Engineer: The target is a lipocalin-like protein from Enterovirga: MANHDLADHDLTGIWQGLYSYEGIGPHVGFTATLLETGGALYGMTHEREPWAGSSDLEASLSGLRSGQAVVFTKAYSVQDEAHPPIAYDGTVSADGTEIEGTWMLSTLHRETMSGRFLMSRPERRAVERERALAERR

The starting antibody Fv, numbered sequentially along each chain, is: VH: EVQLVESGGGLVQPGGSLRLSCAASGFTLKSYVMHWVRQSPGKGLEWVARINARKDDTRYADSVKGRFTISADTSKNTAYLQMNSLRAEDTAIYYCSRFGHVFLGGLAYWGQGTLVTVSS VL: DIQMTQSPILLSASVGDRVTITCRASQDIDSYLAWYQQRTNGSPRLLIYSAAILASGVPSRFSGSRSGTDFTLTISSLQPEDIADYYCQQYYHEPLTFGAGTKVEIK

In silico complex, binder last:
């Protein structure tokens, strides 16, 4: 497979995400719209706070991509002490359909929280499954 | 240091009114959802109400809906519980409480409580 | 409303014993469950959140776990200062609801 496979793994597009706390399974879904240009990564996310009294939250993403590695910061549009910026550190899958890794934040009381995240593009998996089913015929 | 201090409890006759206060320090009250929880020997711990002051959004337990009003004065960093048409079953220690932070669930901060006694 | 059924109501154990308190939710609450300790004349103190995460400043002898809608709080080696009432509480949906409590005593 030639150099075109690396070009086809542009991260620009719509992604479905999940994140969880400290090894506890995924509990919070979000959507992300990413734009990748020149090694820079930008985007927006939308999520609902995961507990009673919840509300919808929007955030911006900004960061960098180097090969399969991505690092970015998520900053909620609500800029207050209850919504600190969150550092994401992830790896893009070989086929460009998944990004997975860890997130981390620090609270006002210097307490560190962290967890895991997964982002995926369901359309590529649906297209590949459709082709696989067609070939099985 | 996060602190919550309740006040305003006391003895009141059925049908009477009280206003409880929850003075918050060490954090900006408007940034968090504030809760009132009460505790009695007959019913244990019972959630009463919460306010999201950022969104001006309130919720109440069915047992107090229409009688109690939760509010906040963000300039004083204080939450309030106005209790009207009080009944004997409202007798309890009333706590104000707050979740830890955006990603920390559970009620991590509690005041010392204030006793409300509704008795003839 | 989501009911939280807690057992046992009373638990007597010796210092150093492993003790386990259980809590069952009447419906799925994911991992949005907290455990609290309340000593005589004290306010509730958060021990565990998200079913299994130890709150800051809580001794490591406390732990929590989840199996479906069944949740457990474990004290690996009971200490005299652990004499208290213990409550589970879900925060998945309003109204927030608590278990009826477990009194832990030495003997």

Analyst: All structures and binding outcomes here are computed, not measured.

Engineer: Would I regret ordering F to Y at position H:27 with Y to P at H:32?

Analyst: Probably; predicted binding gets far worse. In the parent, H:F27 only grazes the target's E81, while its CDR-H1 neighbour H:Y32 hydrogen-bonds to E81 and lies against E81 and A82. The variant has no reliable placement. Proline removes that ring and constrains the backbone, which may disturb the loop.

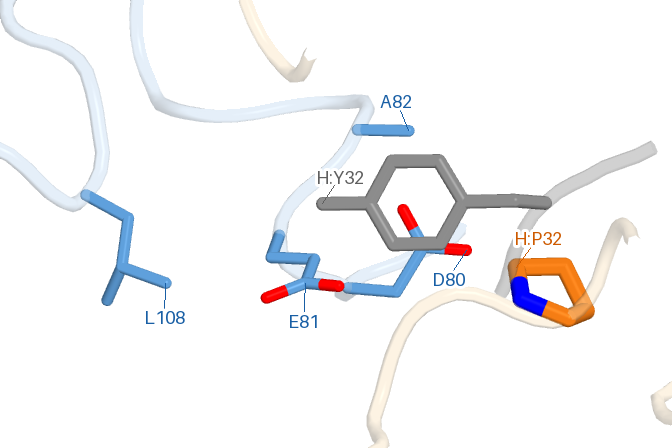
Y to P at H:32 near target D80, E81 and A82, with the old side chain gray, the new orange and the target blue. The close-ups each come from a single predicted structure, whose polar contacts are dashed; some don't hold up in repeat predictions, and the text doesn't count them.

Engineer: Is F to I at H:27 with S to V at L:31 likely to make the binder stickier?

Analyst: No, likely less sticky. H:F27 is marginal to the interface, and L:S31 in CDR-L1 has no consistent partner. The variant's pose is uncertain, and the contacts don't explain the loss.

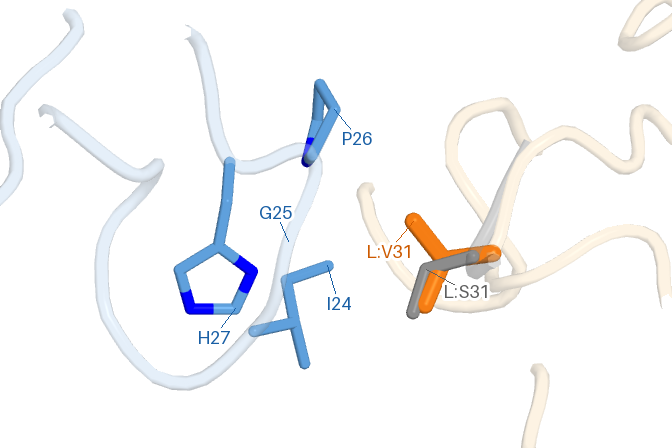
S to V at L:31 near target I24, G25, P26 and H27.

Engineer: Categorise Y to L at L:32 with Y to F at L:49.

Analyst: Predicted affinity-enhancing, so this becomes the parent. L:Y32 rested on P50; leucine reaches P26 and W51 too. Framework residue L:49 goes from brushing M113 to sitting against it. Both mutations remove a hydroxyl beside nonpolar target residues, a plausible shared benefit. H:V102 and L:Y92 gain backbone hydrogen bonds to A82 and A52, respectively, while H:Y32 loses its bond to E81.

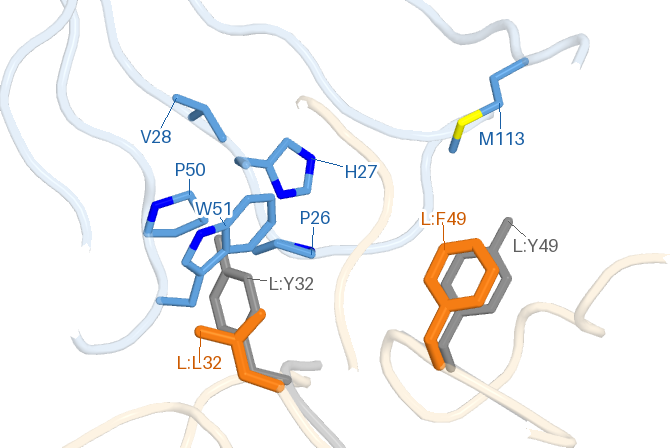
Y to L at L:32 and Y to F at L:49, with target P26, P50, W51 and M113.

Engineer: Is Y to K at H:32 with R to W at H:54 an order I'd regret?

Analyst: Probably; modelled binding is much worse, with no dependable pose. H:Y32 covered E81 and A82, and H:R54 in CDR-H2 touched V78 and formed a salt bridge with D80. Tryptophan cannot replace that charge pairing, and lysine lacks tyrosine's flat face. Either could matter.

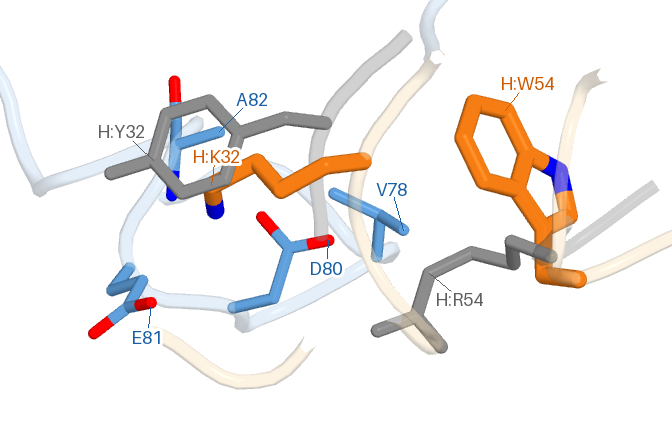
R to W at H:54 and Y to K at H:32, overlaid on the parent's pose by target V78, D80, E81 and A82.

Engineer: Would K to P at H:55 with H to W at H:101 make it stickier?

Analyst: No, likely less sticky. H:K55 hydrogen-bonded to the target's S55, which proline only skims. In CDR-H3, tryptophan keeps histidine's contact with A82 but trades T107 and M113 for P84 and L105. H:N52 gains a bond to the G53 backbone, apparently without compensating.

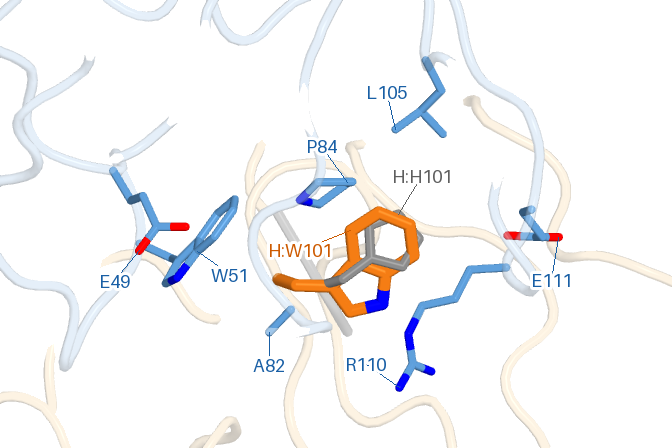
H to W at H:101 near target A82, P84 and L105.

Engineer: How would you categorise S to D at L:31 with F to Y at L:49?

Analyst: Affinity-reducing, by prediction. Aspartate adds P26 to serine's contact with G25, and H:Y32 regains its bond to E81, but tyrosine at L:49 nearly loses M113. A charge beside glycine and proline, or a hydroxyl beside methionine, may be costly to bury.

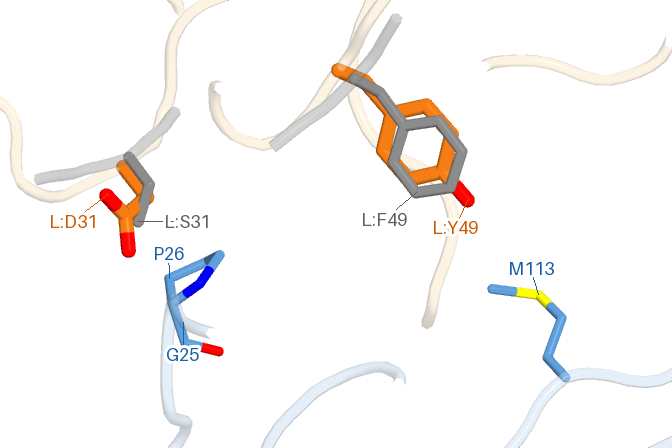
S to D at L:31 and F to Y at L:49, with target G25, P26 and M113.

Engineer: Would I regret S to N at H:31 with L to M at L:32?

Analyst: Probably; predicted binding falls sharply. H:S31 sat against D80 and E81, and L:L32 against P26, P50 and W51. The variant cannot be placed reliably, so I can only infer that these sites may prefer a small serine and a branched leucine.

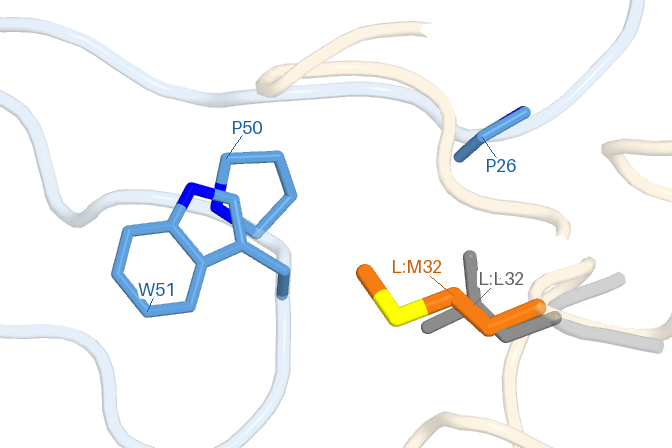
L to M at L:32 near target P26, P50 and W51.

Engineer: Is R to G at H:50 with F to Y at H:99 likely to be stickier?

Analyst: No, likely far less sticky, and the pose is unresolved. H:R50 only brushed G53, while H:F99 in CDR-H3 leaned on W51. An added hydroxyl may fit poorly there, or glycine may leave a gap within the antibody.

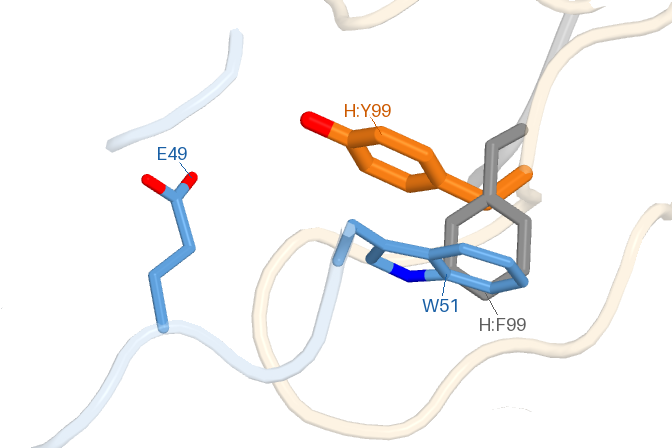
F to Y at H:99 beside target E49 and W51.

Engineer: Categorise F to G at H:103 with L to Y at L:32.

Analyst: Strongly affinity-reducing in the model. H:F103 in CDR-H3 nestled among Y19, I86, W103 and L105 on the target's strands. Glycine makes a backbone hydrogen bond to Y21 but probably leaves that hydrophobic site empty. L:Y32 bonds to the P50 backbone yet loses W51, and the bond from L:Y92 to A52 disappears.

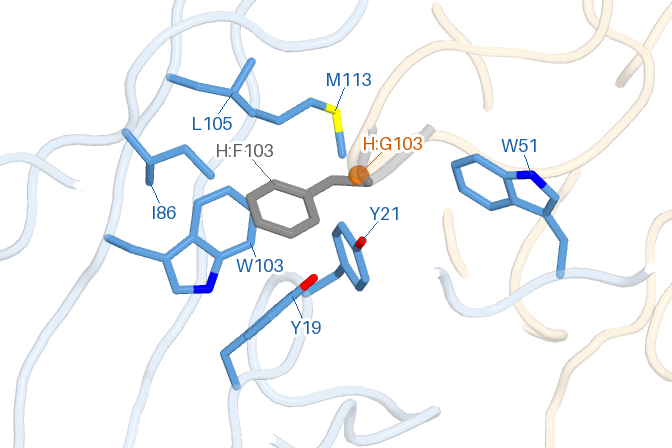
F to G at H:103 among target Y19, Y21, I86, W103 and L105.

Engineer: Is S to K at H:31 with Y to I at L:91 something I'd regret ordering?

Analyst: Probably; expected binding is far worse, with no trustworthy pose. H:S31 adjoined D80 and E81, while L:Y91 in CDR-L3 lay against W51 and shared a backbone hydrogen bond with A52. Lysine looks complementary to those acids, but its bulk or the missing tyrosine ring may outweigh that.

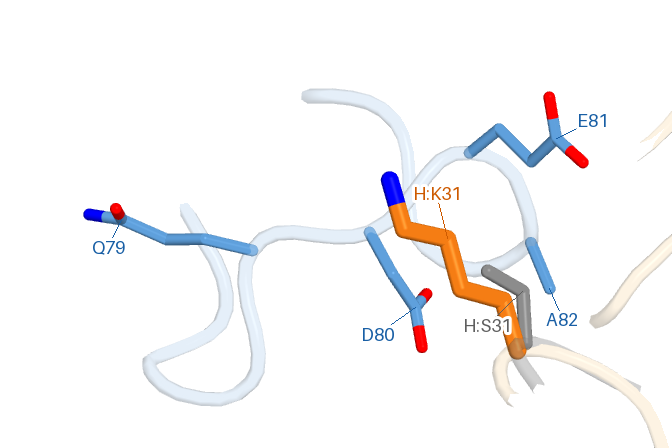
S to K at H:31, overlaid on the parent's pose near target D80 and E81.

Engineer: Does L to M at L:32 with Y to M at L:91 make it stickier?

Analyst: No, likely less sticky. L:M32 keeps P50 but gives up P26 and W51. L:M91 loses both W51 and the A52 bond, and L:Y92 lets go of A52 too. This loop seems to want a matching shape as well as hydrophobicity.

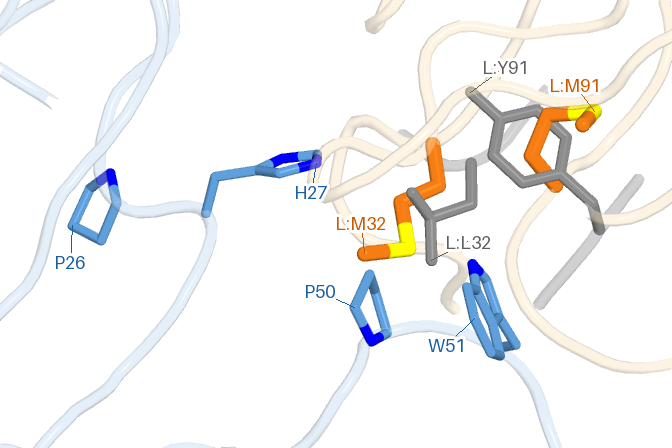
Methionines replacing L:L32 and L:Y91 near target P26, P50 and W51.

Engineer: Which category fits S to T at H:31 with F to L at H:103?

Analyst: Predicted affinity-reducing. Threonine keeps D80 but loses E81. Leucine retains phenylalanine's partners and adds Y21, including a backbone hydrogen bond, so its contacts don't explain the decline. Losing E81, or the bond from L:Y92 to A52, which also goes, might.

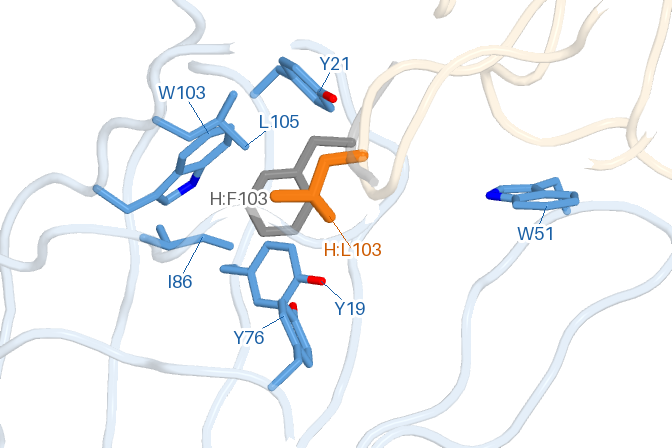
F to L at H:103 among target Y19, Y21, I86, W103 and L105.

Engineer: Would I regret ordering Y to F at H:32 with I to V at L:53?

Analyst: No, predicted binding improves greatly, and both mutations carry forward. H:F32 still covers E81 and A82, shedding a hydroxyl that no longer bonded to E81 in the parent. Valine in CDR-L2 keeps isoleucine's contact with Y21. H:F103 gains Y76 and H:H101 loses T107, but such modest shifts don't account for the size of the gain.

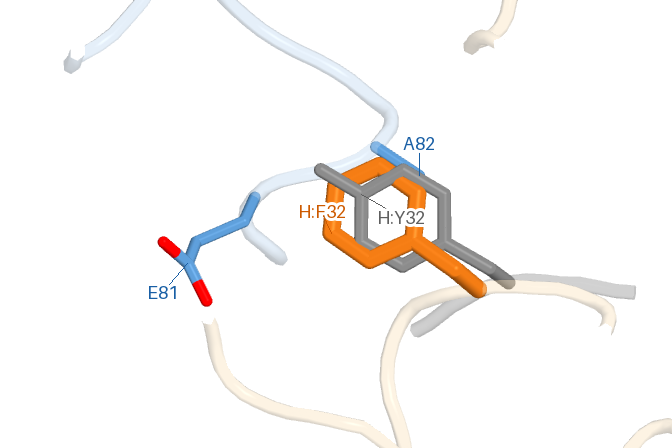
Y to F at H:32 beside target E81 and A82.

Engineer: Is F to Y at L:49 with Y to R at L:92 likely to add stickiness?

Analyst: No, likely less sticky. L:F49 now touches Y21 and M113, whereas tyrosine keeps only M113. L:R92 preserves the backbone bond with A52 and adds a bond to the P50 backbone. That may not repay the lost Y21 contact or the cost of confining a charged side chain.

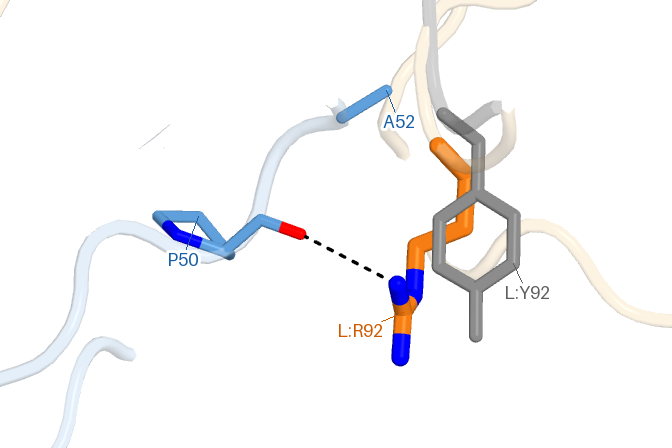
Y to R at L:92 near target P50 and A52.

Engineer: Categorise K to S at H:30 with F to K at H:103.

Analyst: Affinity-enhancing, as modelled, giving a new parent. Neither residue at H:30 holds a lasting target contact. H:K103 loses Y76 but keeps Y19, I86, W103, L105, M113 and the backbone bond to Y21. Its long carbon chain may stand in for the ring, with its charge perhaps tolerated near aromatic residues. The contacts don't show which mutation brings the gain.

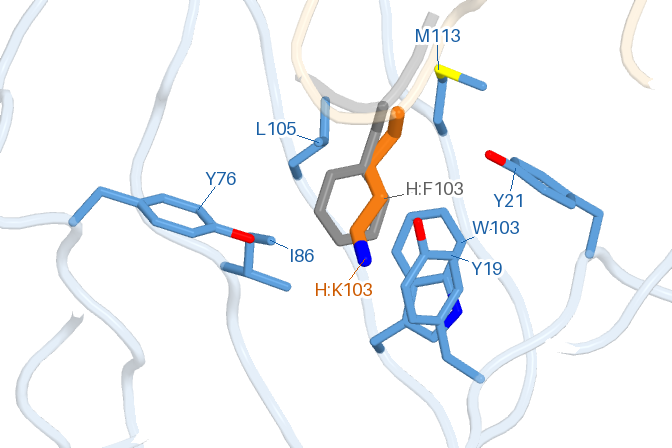
F to K at H:103 among target Y19, Y21, I86, W103, L105 and M113.

Engineer: Is R to A at H:50 with F to Y at L:49 an order I'd regret?

Analyst: Probably; predicted binding gets worse. Alanine loses arginine's faint touch on G53, and L:Y49 keeps Y21 but drops M113. Contacts grow around P50 and W51, while H:V2 leaves H109, and the bonds from H:K55 to S55 and H:Y109 to E111 vanish. This suggests the whole interface shifts.

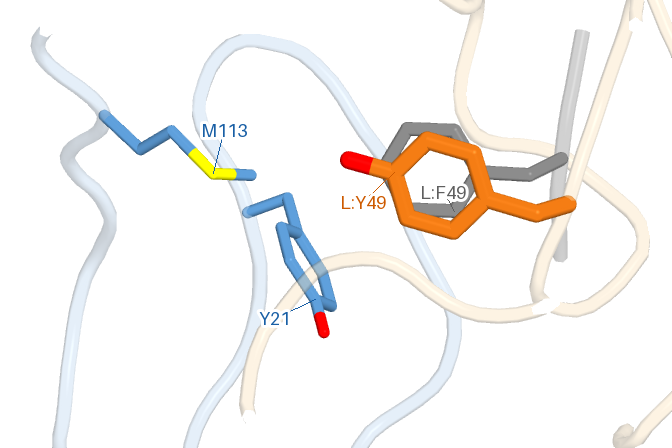
F to Y at L:49 beside target Y21 and M113.

Engineer: Which design comes out best overall?

Analyst: The parent carrying H:S30, H:F32, H:K103, L:L32, L:F49 and L:V53. It is predicted to bind far better than the start, with a confidently modelled interface: VH: EVQLVESGGGLVQPGGSLRLSCAASGFTLSSFVMHWVRQSPGKGLEWVARINARKDDTRYADSVKGRFTISADTSKNTAYLQMNSLRAEDTAIYYCSRFGHVKLGGLAYWGQGTLVTVSS VL: DIQMTQSPILLSASVGDRVTITCRASQDIDSLLAWYQQRTNGSPRLLIFSAAVLASGVPSRFSGSRSGTDFTLTISSLQPEDIADYYCQQYYHEPLTFGAGTKVEIK

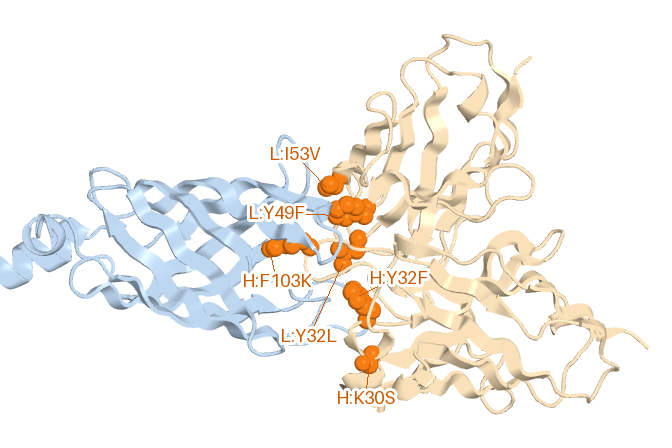
The final complex, target pale blue and binder pale orange, with side chains that differ from the start as orange spheres.

Engineer: What does this target want from a binder?

Analyst: The predictions favor filling the site around Y19, I86, W103 and L105 with a substantial side chain at H:103. Lysine or phenylalanine serves, while the leucine and glycine variants fare worse. Nearby Y21 and M113 suit L:F49, with L:V53 also against Y21.

Around P50, W51 and A52, they favor a branched leucine at L:32, aromatic rings at H:F99 and L:Y91, and backbone hydrogen bonds from L:Y91 and L:Y92. Along D80, E81 and A82, they favor the H:R54 salt bridge, hydrogen bonds from H:T28 and the H:V102 backbone, a small serine at H:31 and phenylalanine at H:32.

They disfavor tyrosine at L:49, methionine at L:32, larger residues at H:31, losing the ring at H:32 or L:91, and trimming H:R50. Extra hydrogen bonds often accompany weaker predicted binding, so close nonpolar fit looks the better guide. Every variant pairs mutations, so each single-position preference remains an inference.